# Fitting an antibody to the helical face of an Imm42 immunity protein

The site on this Imm42 family immunity protein from Burkholderiaceae posed a problem of mixed chemistry. Its helices placed arginine, aspartate and lysine beside glycines, alanines and greasy side chains, with a short stretch of strand at one edge. A binder had to cover shallow, nonpolar patches while leaving the neighbouring charges with partners or access to water.

Target sequence: MIFGDPNLFSVWFDPVELWSTNSIKNGCLSYVIGGKFISTAKSTIGADITQMSALECLRRDIGDGGIFDLPVREAYKVLCDRAFPSVDSGANCSERTYLVSVGSLLDDGHNIFLLNSESKSKLICGCDGDSGESVFELILDNGVVESVIRGSIDGWGAFMRMIKNI

Starting antibody Fv: VH: EVKLVESGGGLVKPGGSLKLSCAASGFTLGYSTVSWVRQTADKRLEWVASIYSQDLTEYSGSVKGRFTISRDIARNILYLQMSSLRSEDTAMYYCARSDGIGAGFAYWGQGTLVTVSA VL: DVVVTQTPLSLPVSLGDQASISCRSSQSLEDDYFINYLEWYLQKPGQSPKLLIYKASDRASGVPDRFSGSGSGTDFTLKISRVEAEDLGVYYCFQINIWSLTFGGGTKLEIK

Backbone model:
Amino acid sequence: MIFGDPNLFSVWFDPVELWSTNSIKNGCLSYVIGGKFISTAKSTIGADITQMSALECLRRDIGDGGIFDLPVREAYKVLCDRAFPSVDSGANCSERTYLVSVGSLLDDGHNIFLLNSESKSKLICGCDGDSGESVFELILDNGVVESVIRGSIDGWGAFMRMIKNI
Amino acid sequence: EVKLVESGGGLVKPGGSLKLSCAASGFTLGYSTVSWVRQTADKRLEWVASIYSQDLTEYSGSVKGRFTISRDIARNILYLQMSSLRSEDTAMYYCARSDGIGAGFAYWGQGTLVTVSA
Amino acid sequence: DVVVTQTPLSLPVSLGDQASISCRSSQSLEDDYFINYLEWYLQKPGQSPKLLIYKASDRASGVPDRFSGSGSGTDFTLKISRVEAEDLGVYYCFQINIWSLTFGGGTKLEIK
Repeated sequence: MIFGDPNLFSVWFDPVELWSTNSIKNGCLSYVIGGKFISTAKSTIGADITQMSALECLRRDIGDGGIFDLPVREAYKVLCDRAFPSVDSGANCSERTYLVSVGSLLDDGHNIFLLNSESKSKLICGCDGDSGESVFELILDNGVVESVIRGSIDGWGAFMRMIKNI
Repeated sequence: EVKLVESGGGLVKPGGSLKLSCAASGFTLGYSTVSWVRQTADKRLEWVASIYSQDLTEYSGSVKGRFTISRDIARNILYLQMSSLRSEDTAMYYCARSDGIGAGFAYWGQGTLVTVSA
Repeated sequence: DVVVTQTPLSLPVSLGDQASISCRSSQSLEDDYFINYLEWYLQKPGQSPKLLIYKASDRASGVPDRFSGSGSGTDFTLKISRVEAEDLGVYYCFQINIWSLTFGGGTKLEIK
């Protein structure tokens, strides 16, 4: 099941029946961003949806943290340093306001951030263990990412109701 | 600014058909969950149908098999095709958009009245 | 099929009072991840319904903090700490679960 436009931003849930029960679906989760698949095969889909439902971007306007106009690799490093501070950094807590990767995508090292300026939004995507060469950005209209995520959560709920009512 | 405007309501005889429209602006209909909710004269609310971003549809038991929800993404219009209408289908029909987790009907139109009577 | 039942059906108040509205479900609304899918709506006279609370306790955008939702499982409560004239109208709970989507019958909040 795919929600959204894969040429912009979409969420793809792919449950694997053999790995699943009637109530707990395991399988693959992908964000498809500008035609690029960012995937994990280690998803407990309901658990990832719970984390998606708690994303800060679904609760309030998150802004851009003052970094919207930075070059993408610099912005990515700032966002990662804020979200995943090293033990030695002296940071009291992490800042994950802009993080839109859910637990299983994040566990596979996919770091995906959303920045909202007044006129446009930006996704910034990278992966742990890369030299920074895979970091990319996509500019979108405001509200698109949030709408697609909400739609995917609602659509999954409807799908679960349908298979349980059979 | 998100806006939803329903139209196409009116008086129809039992067994008749009617097609409702909901014009959406301020958001892309294809990415959002949009629904029809109706309110009868006694002020009871009933969820009618929803359409999800991949054209997955869901219907209440009271309308399943008689009503069809659909959309035109290019025109940003949601539809409800009603067939085999009954007197109990008499209601104010609202178009609504989800903005919360779960249904979360955060945006509602002003409604269009459907009256089913002989 | 899940039935949700609201009490009271009518709640007369004076301005500045606390108000409390109950919604009870025939089945648990809590999912396997401890999320309770219950919502509260207010419909003022001549207006469309407005979302107040989702996930049992989360306030929708622009909803004042005098509104609070609580409860889990089958028993849920909406509280208004100090009723204002703009709060008058009919309150509905709404449930989403693995079986159905249903509204409660409504509670009219009105002046004594």

All structures here were computed, and every gain, loss or lack of change was a computational estimate, never a measurement. Antibody residues carry H: or L: for the heavy or light chain, and residues without a prefix belong to the target. Numbering runs sequentially along each chain and follows no antibody scheme. A script chose the edits, and each trial was built on and compared with the best design so far, called the template.

## The central helix and the light-chain loops

Trial 1 combined H:Y52S and H:I101V. In the starting design, H:Tyr52 of CDR-H2 lay over Asp154, Gly155 and Ala158 and hydrogen-bonded to Arg161, while H:Ile101 of CDR-H3 rested against the target's Ser53 and Ile153. The modelled interaction became much weaker, and no reliable binding arrangement emerged. Both edits shortened side chains and probably left gaps, although their separate costs were unknown. The starting design remained the template.

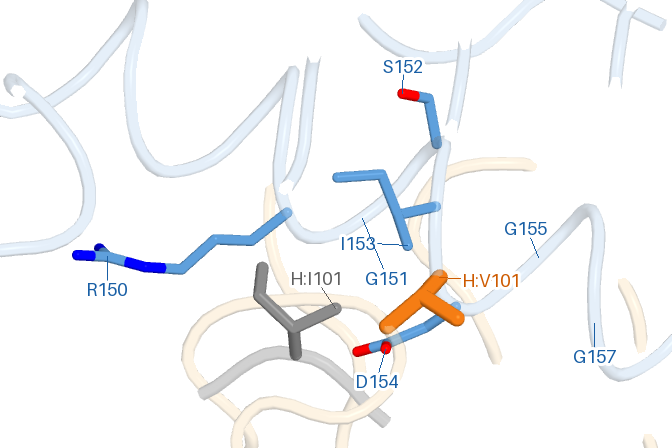
H:I101V laid onto the starting pose near Arg150, Ile153 and Asp154, with the old side chain gray, the new one orange and target residues blue. The close-ups each come from a single predicted structure, whose polar contacts are dashed; some don't hold up in repeat predictions, and the text doesn't count them.

Trial 2 made four edits: H:T33I, L:Y33Q, L:W99L and L:S100Y. H:Thr33 had hydrogen-bonded to Asp154, and L:Tyr33 had covered Gly46, Ala47 and Thr50, with a hydrogen bond to the Ala47 backbone. In CDR-L3, L:Trp99 had leaned on Lys164 and L:Ser100 had grazed Arg161. The result was a far weaker modelled interaction, with no dependable placement of the antibody. A hydroxyl and two aromatic rings had gone and a bulky ring had arrived elsewhere, so no single cause could be picked out.

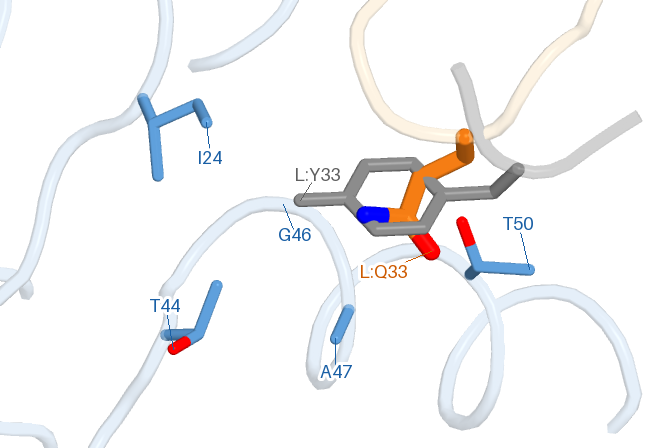
L:Y33Q beside Gly46, Ala47 and Thr50.

Trial 3 tested L:I96L alone, at a CDR-L3 position that only brushed Arg161. The modelled interaction weakened sharply, and the complex could not be placed with confidence. So slight a contact did not explain the result. Moving the side chain's branch point may have disturbed packing within the antibody.

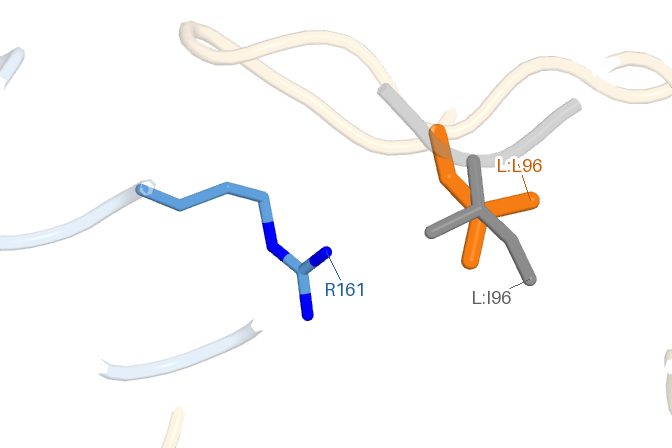
L:I96L near Arg161.

Trial 4 made the single edit L:Y33N, replacing the CDR-L1 ring that lay across Gly46, Ala47 and Thr50. Again the modelled interaction was much weaker, with no trustworthy pose. Asparagine could offer hydrogen bonds but had neither tyrosine's reach nor its flat surface. In this template, the antibody apparently relied on that coverage.

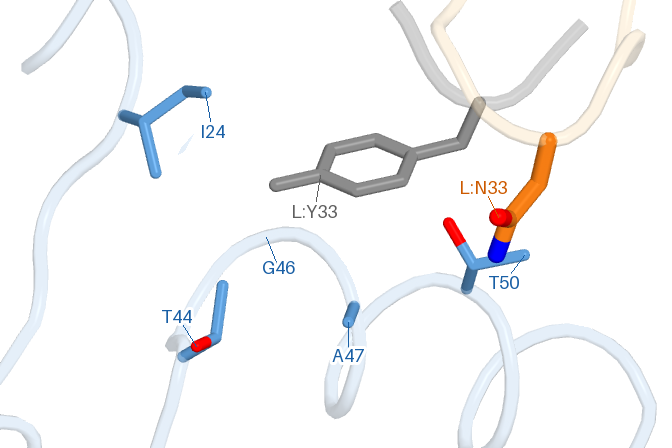
L:Y33N laid onto the starting pose near Gly46, Ala47 and Thr50.

## CDR-H1, CDR-H2 and the strand edge

Trial 5 added a methyl group through H:S53T, where the CDR-H2 serine touched Phe3. A large weakening of the modelled interaction followed. The threonine still met Phe3, but H:Tyr31 lost its contact with Val144. The branched side chain may have nudged the neighbouring loop in this setting, though that small shift hardly accounted for the size of the loss.

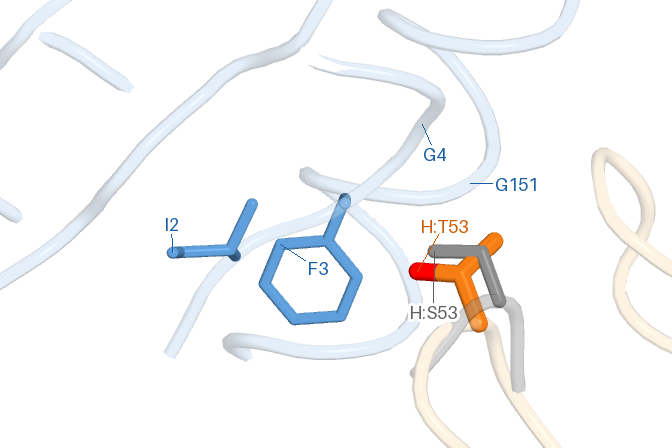
H:S53T beside Ile2, Phe3 and Gly4.

Trial 6 paired H:Y31E with L:L101Y. H:Tyr31 of CDR-H1 had nestled among Gly4, Asp5, Val144 and Val148, and L:Leu101 had lain against Arg161. The pair left the modelled interaction far weaker and the pose unresolved. Glutamate would have brought negative charge next to Asp5 and two valines, while tyrosine might have crowded Arg161. Either could have been responsible.

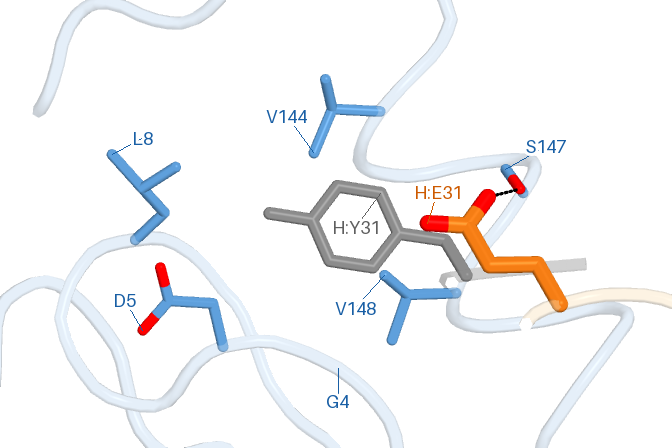
H:Y31E among Gly4, Asp5, Val144 and Val148.

Trial 7 introduced H:Y52N, H:L56T, H:E58W and H:S98N. H:Tyr52 had covered the helix from Asp154 to Ala158 and bonded to Arg161, and H:Leu56 had touched Gly155 and Met162. H:Glu58 had contacted Ala158 and formed a salt bridge with Arg161, while H:Ser98 had hydrogen-bonded to Asp154. The modelled interaction lost much of its strength, and no credible complex was obtained. Removing nonpolar cover together with the arginine's charge partner was a plausible cause, but no edit was isolated.

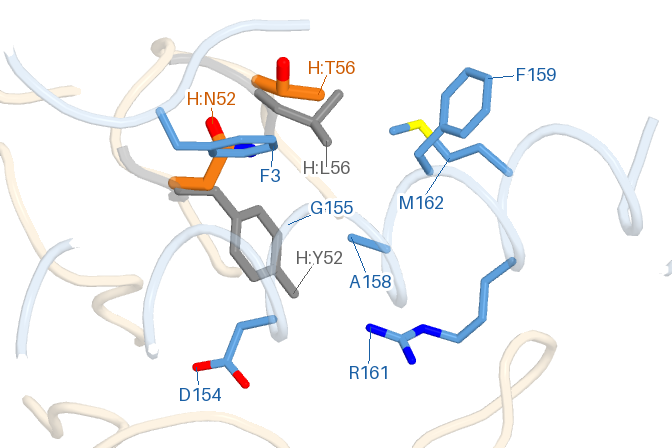
H:L56T and H:Y52N laid onto the starting pose near Gly155, Ala158, Arg161 and Met162.

Trial 8 combined H:S53R, at the serine beside Phe3, with L:Y33A, at the tyrosine over Gly46, Ala47 and Thr50. This too gave a much weaker modelled interaction and an uncertain pose. Losing the ring echoed trial 4, and a long, charged arginine may also have fitted poorly against Phe3. The template was still the starting design.

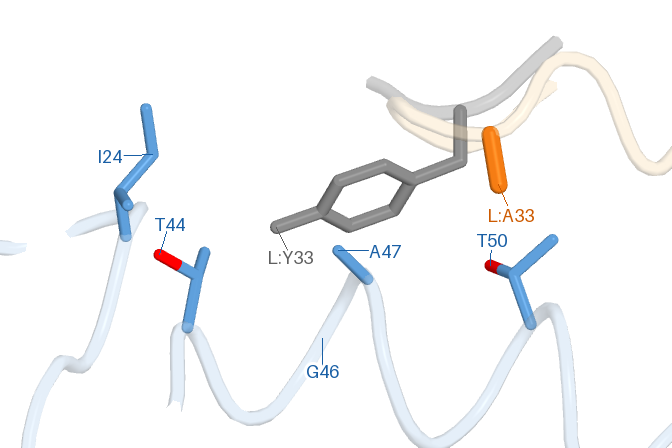
L:Y33A laid onto the starting pose near Gly46, Ala47 and Thr50.

## Around Arg161 and Arg59

Trial 9 made the edit L:S100T in CDR-L3, where the serine had only skimmed Arg161. The modelled interaction got stronger, and this design became the template. The threonine itself made no persistent contact with the target. Elsewhere, L:Asp32 gained a hydrogen bond to Ser23, L:Tyr54 gained one to Arg59, and L:Tyr33 exchanged contact with Thr50 for Thr44. H:Ser53 eased away from Phe3, and L:Trp99 from Lys164. The benefit was probably indirect, with the branched residue altering the loop and the way the antibody sat.

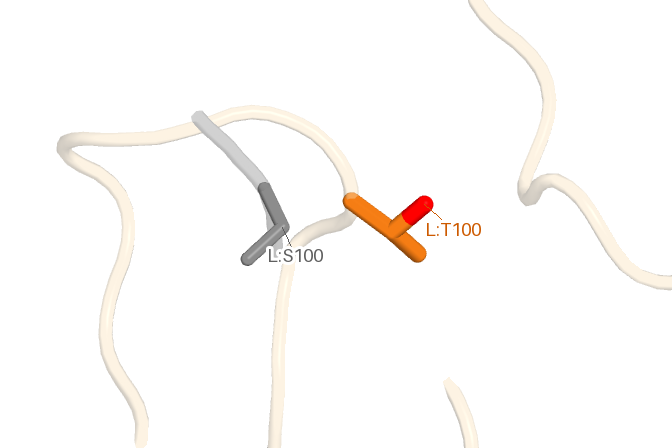
L:S100T, with no target residue close enough to be drawn.

Trial 10 brought together H:Y52G, H:S53A, L:Y54F and L:K55E. H:Tyr52 still covered the helix and bonded to Arg161, while H:Ser53 lightly touched Phe3, Gly4 and Gly151. The framework residue L:Tyr54 bonded to Arg59, and L:Lys55 bonded to the target's Ser53 while sitting near the like charge of Arg59. The modelled interaction fell away steeply, leaving no convincing pose. Glutamate might have suited Arg59, but any benefit was hidden in a set that also removed an entire ring and several hydrogen-bonding groups.

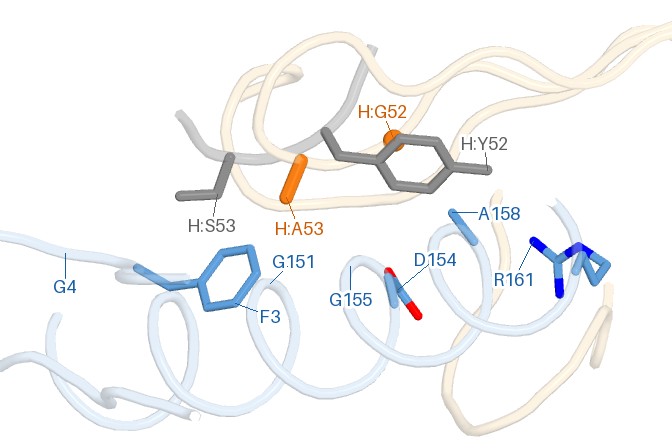
H:Y52G and H:S53A near Phe3, Asp154, Ala158 and Arg161.

Trial 11 joined H:Y31F to L:L101N. The tyrosine had been in contact with Gly4, Val144, Ser147 and Val148, and the leucine with Arg161. Together the edits made the modelled interaction far weaker, and the antibody found no reliable position. Phenylalanine kept the ring, whereas asparagine gave up a nonpolar surface against the arginine. The light-chain edit was thus the likelier culprit, though this was not shown.

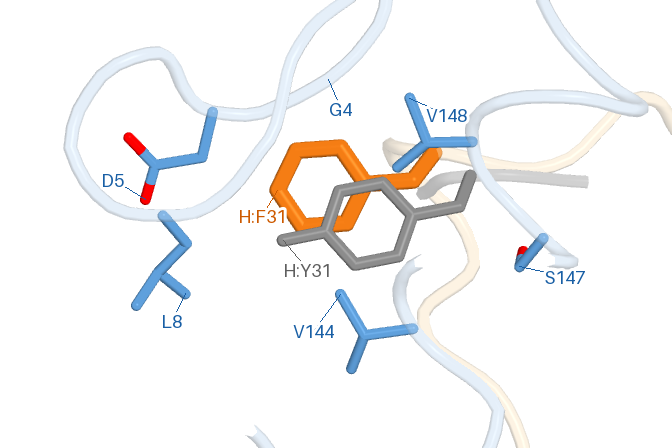
H:Y31F beside Gly4, Val144, Ser147 and Val148.

## CDR-H3 and CDR-L1

Trial 12 combined H:G100F and L:I35P. The CDR-H3 glycine had made glancing contact with Arg150, Ile153 and Asp154, and the CDR-L1 isoleucine had pressed against Thr50. The modelled interaction strengthened, so both edits passed into the template. The phenylalanine only brushed Leu58, Arg150 and Asp154, and the proline only brushed Thr50. H:Ser53 and H:Leu56 now met Phe3, and H:Glu58 lay against Arg161, while H:Thr33 let go of Asp154 and H:Tyr31 lost its packing against Ser147. Replacing glycine and introducing proline both restrict a backbone, so better-set loops were a possible explanation, but neither edit could be credited alone.

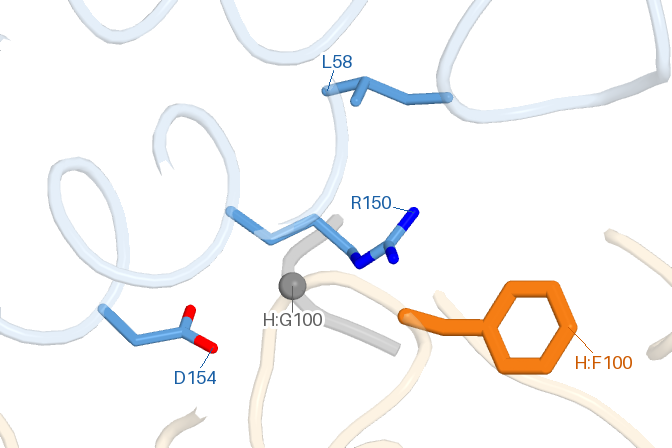
H:G100F near Leu58, Arg150 and Asp154.

Trial 13 tested H:G102H with L:F34W. H:Gly102 had hydrogen-bonded to Asp154 through its backbone, and L:Phe34 had rested on Gly157 and Met160. The modelled interaction came out much weaker, and the template was kept. Histidine preserved the backbone bond, H:Thr33 regained its bond to Asp154, and tryptophan touched Trp156 and Gly157 but no longer Met160. These contacts did not clearly explain the loss; the two larger side chains may have strained the fit.

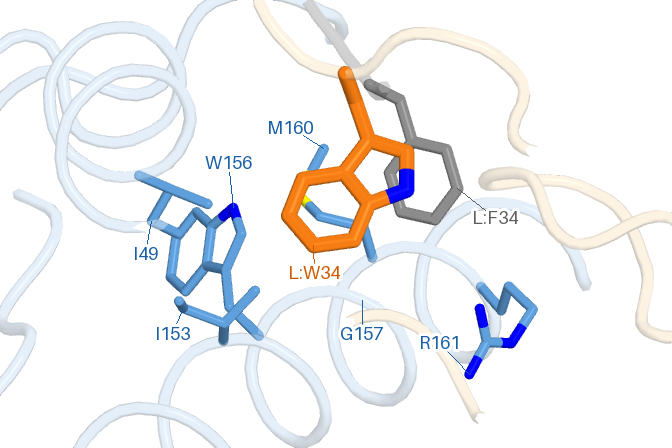
L:F34W near Trp156, Gly157 and Met160.

## Phe3, Ser147 and the interface rim

Trial 14 made the edits H:S53T, H:Q54N, L:Y33N and L:N97S. In the template, H:Ser53 touched Phe3, H:Gln54 had no lasting target contact, L:Tyr33 now lay against Ile24, and L:Asn97 bonded to Arg161 through its backbone. The modelled interaction grew stronger, and all four edits were carried forward.

H:Asn54 settled against Phe3, H:Thr53 grazed Phe3 and Gly151, L:Asn33 grazed Gly46, and L:Ser97 kept the backbone bond. H:Leu56 moved from Phe3 and Gly155 to Ala158 and Phe159, while H:Tyr31 left Val144 and gained a backbone hydrogen bond to Ser147. Notably, H:S53T and L:Y33N had each been very costly alone in the starting design. The tyrosine had since left its original patch, and the shorter H:Asn54 may have made room for threonine. Context evidently mattered, although the source of the gain was not isolated.

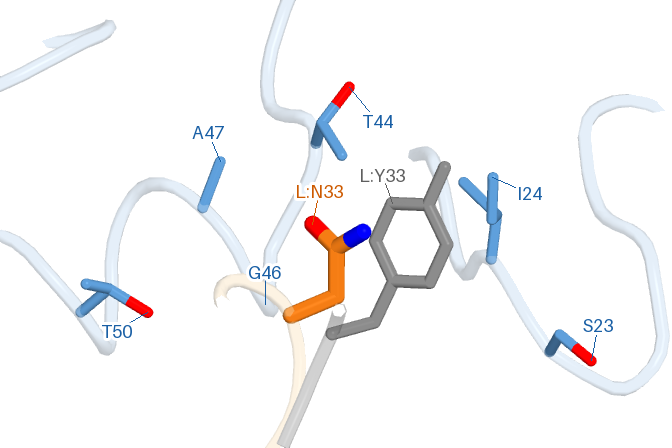
L:Y33N near Ile24, Thr44 and Gly46.

Trial 15 tried H:Y31F alone, at a residue whose remaining contact was the backbone hydrogen bond to Ser147. The modelled interaction was essentially unchanged, and the template kept its tyrosine. Phenylalanine touched Ser147 only lightly, suggesting that the hydroxyl contributed little here. This added to the suspicion about L:L101N in trial 11, though the templates differed.

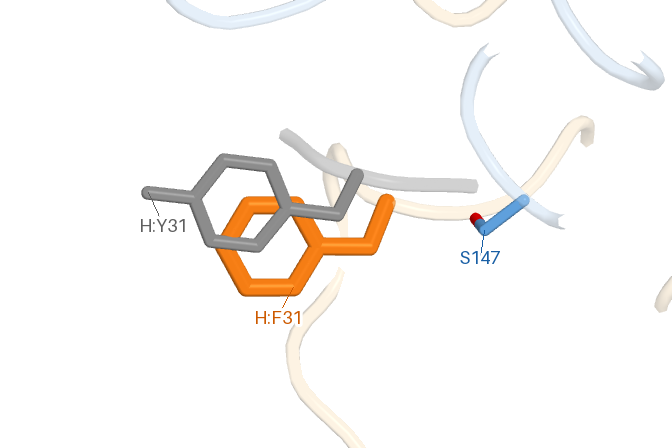
H:Y31F beside Ser147.

Trial 16 made the edit H:T53N, where threonine lightly touched Phe3 and Gly151. The modelled interaction got weaker, and the edit was dropped. Asparagine made fuller contact with Phe3, but H:Tyr31 lost its backbone bond to Ser147. As in trial 5, a change at this position seemed to carry over to CDR-H1, and more local contact was no guarantee of a better fit.

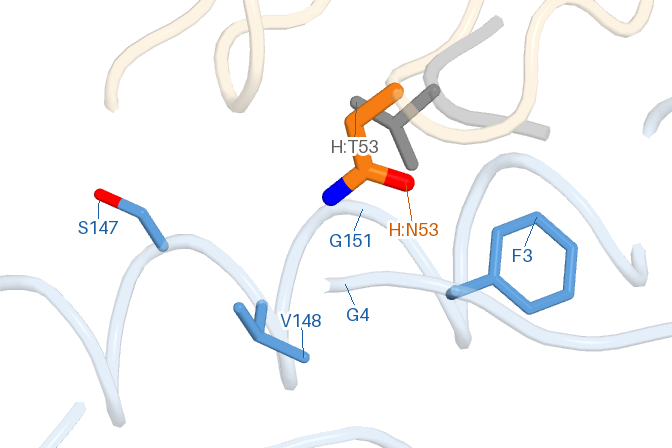
H:T53N near Phe3, Ser147 and Gly151.

## The complex and what the target wants

The best design overall came from trial 14. It carried H:S53T, H:Q54N, H:G100F, L:Y33N, L:I35P, L:N97S and L:S100T. Its modelled interaction was much stronger than that of the starting design, and its interface was predicted with confidence.

Final sequence: VH: EVKLVESGGGLVKPGGSLKLSCAASGFTLGYSTVSWVRQTADKRLEWVASIYTNDLTEYSGSVKGRFTISRDIARNILYLQMSSLRSEDTAMYYCARSDFIGAGFAYWGQGTLVTVSA VL: DVVVTQTPLSLPVSLGDQASISCRSSQSLEDDNFPNYLEWYLQKPGQSPKLLIYKASDRASGVPDRFSGSGSGTDFTLKISRVEAEDLGVYYCFQISIWTLTFGGGTKLEIK

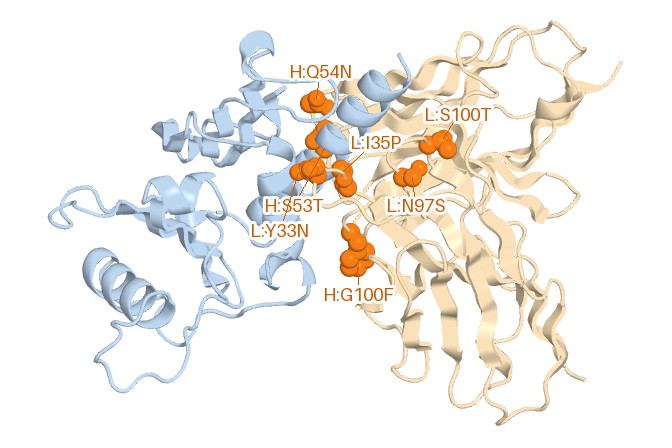
The whole final complex, with the target pale blue, the binder pale orange and side chains that differ from the start as orange spheres.

The predictions favored a binder centred on the helix running from Arg150 to Asn165. An aromatic ring at H:52 covered Gly155 and Ala158 and hydrogen-bonded to Arg161, which also took a carboxylate from H:58 and nonpolar contact from L:Leu101. Aliphatic side chains at H:56, H:101 and L:98 met Met162, Ile153 and Met160, respectively, with L:Phe34 also on Met160. Backbone hydrogen bonds from H:Asp99, H:Gly102, L:Ser97 and L:Trp99 reached Arg150, Asp154, Arg161 and Asn165. Most of these positions were changed only in groups or not at all, so their individual worth remained an inference.

At the edges, the predictions favored the compact polar pair H:Thr53 and H:Asn54 beside Phe3, accepted either tyrosine or phenylalanine at H:31, and preferred threonine to serine at L:100. H:Phe100 and L:Pro35 helped as a pair despite touching the target only lightly. The models disfavored leucine at L:96, asparagine at H:53, and combinations that shrank H:Tyr52, replaced L:Leu101 or enlarged H:Gly102 and L:Phe34 together. At H:53 and L:33, the preferred side chain depended on the surrounding loops, so a result on one template was a poor guide to the next.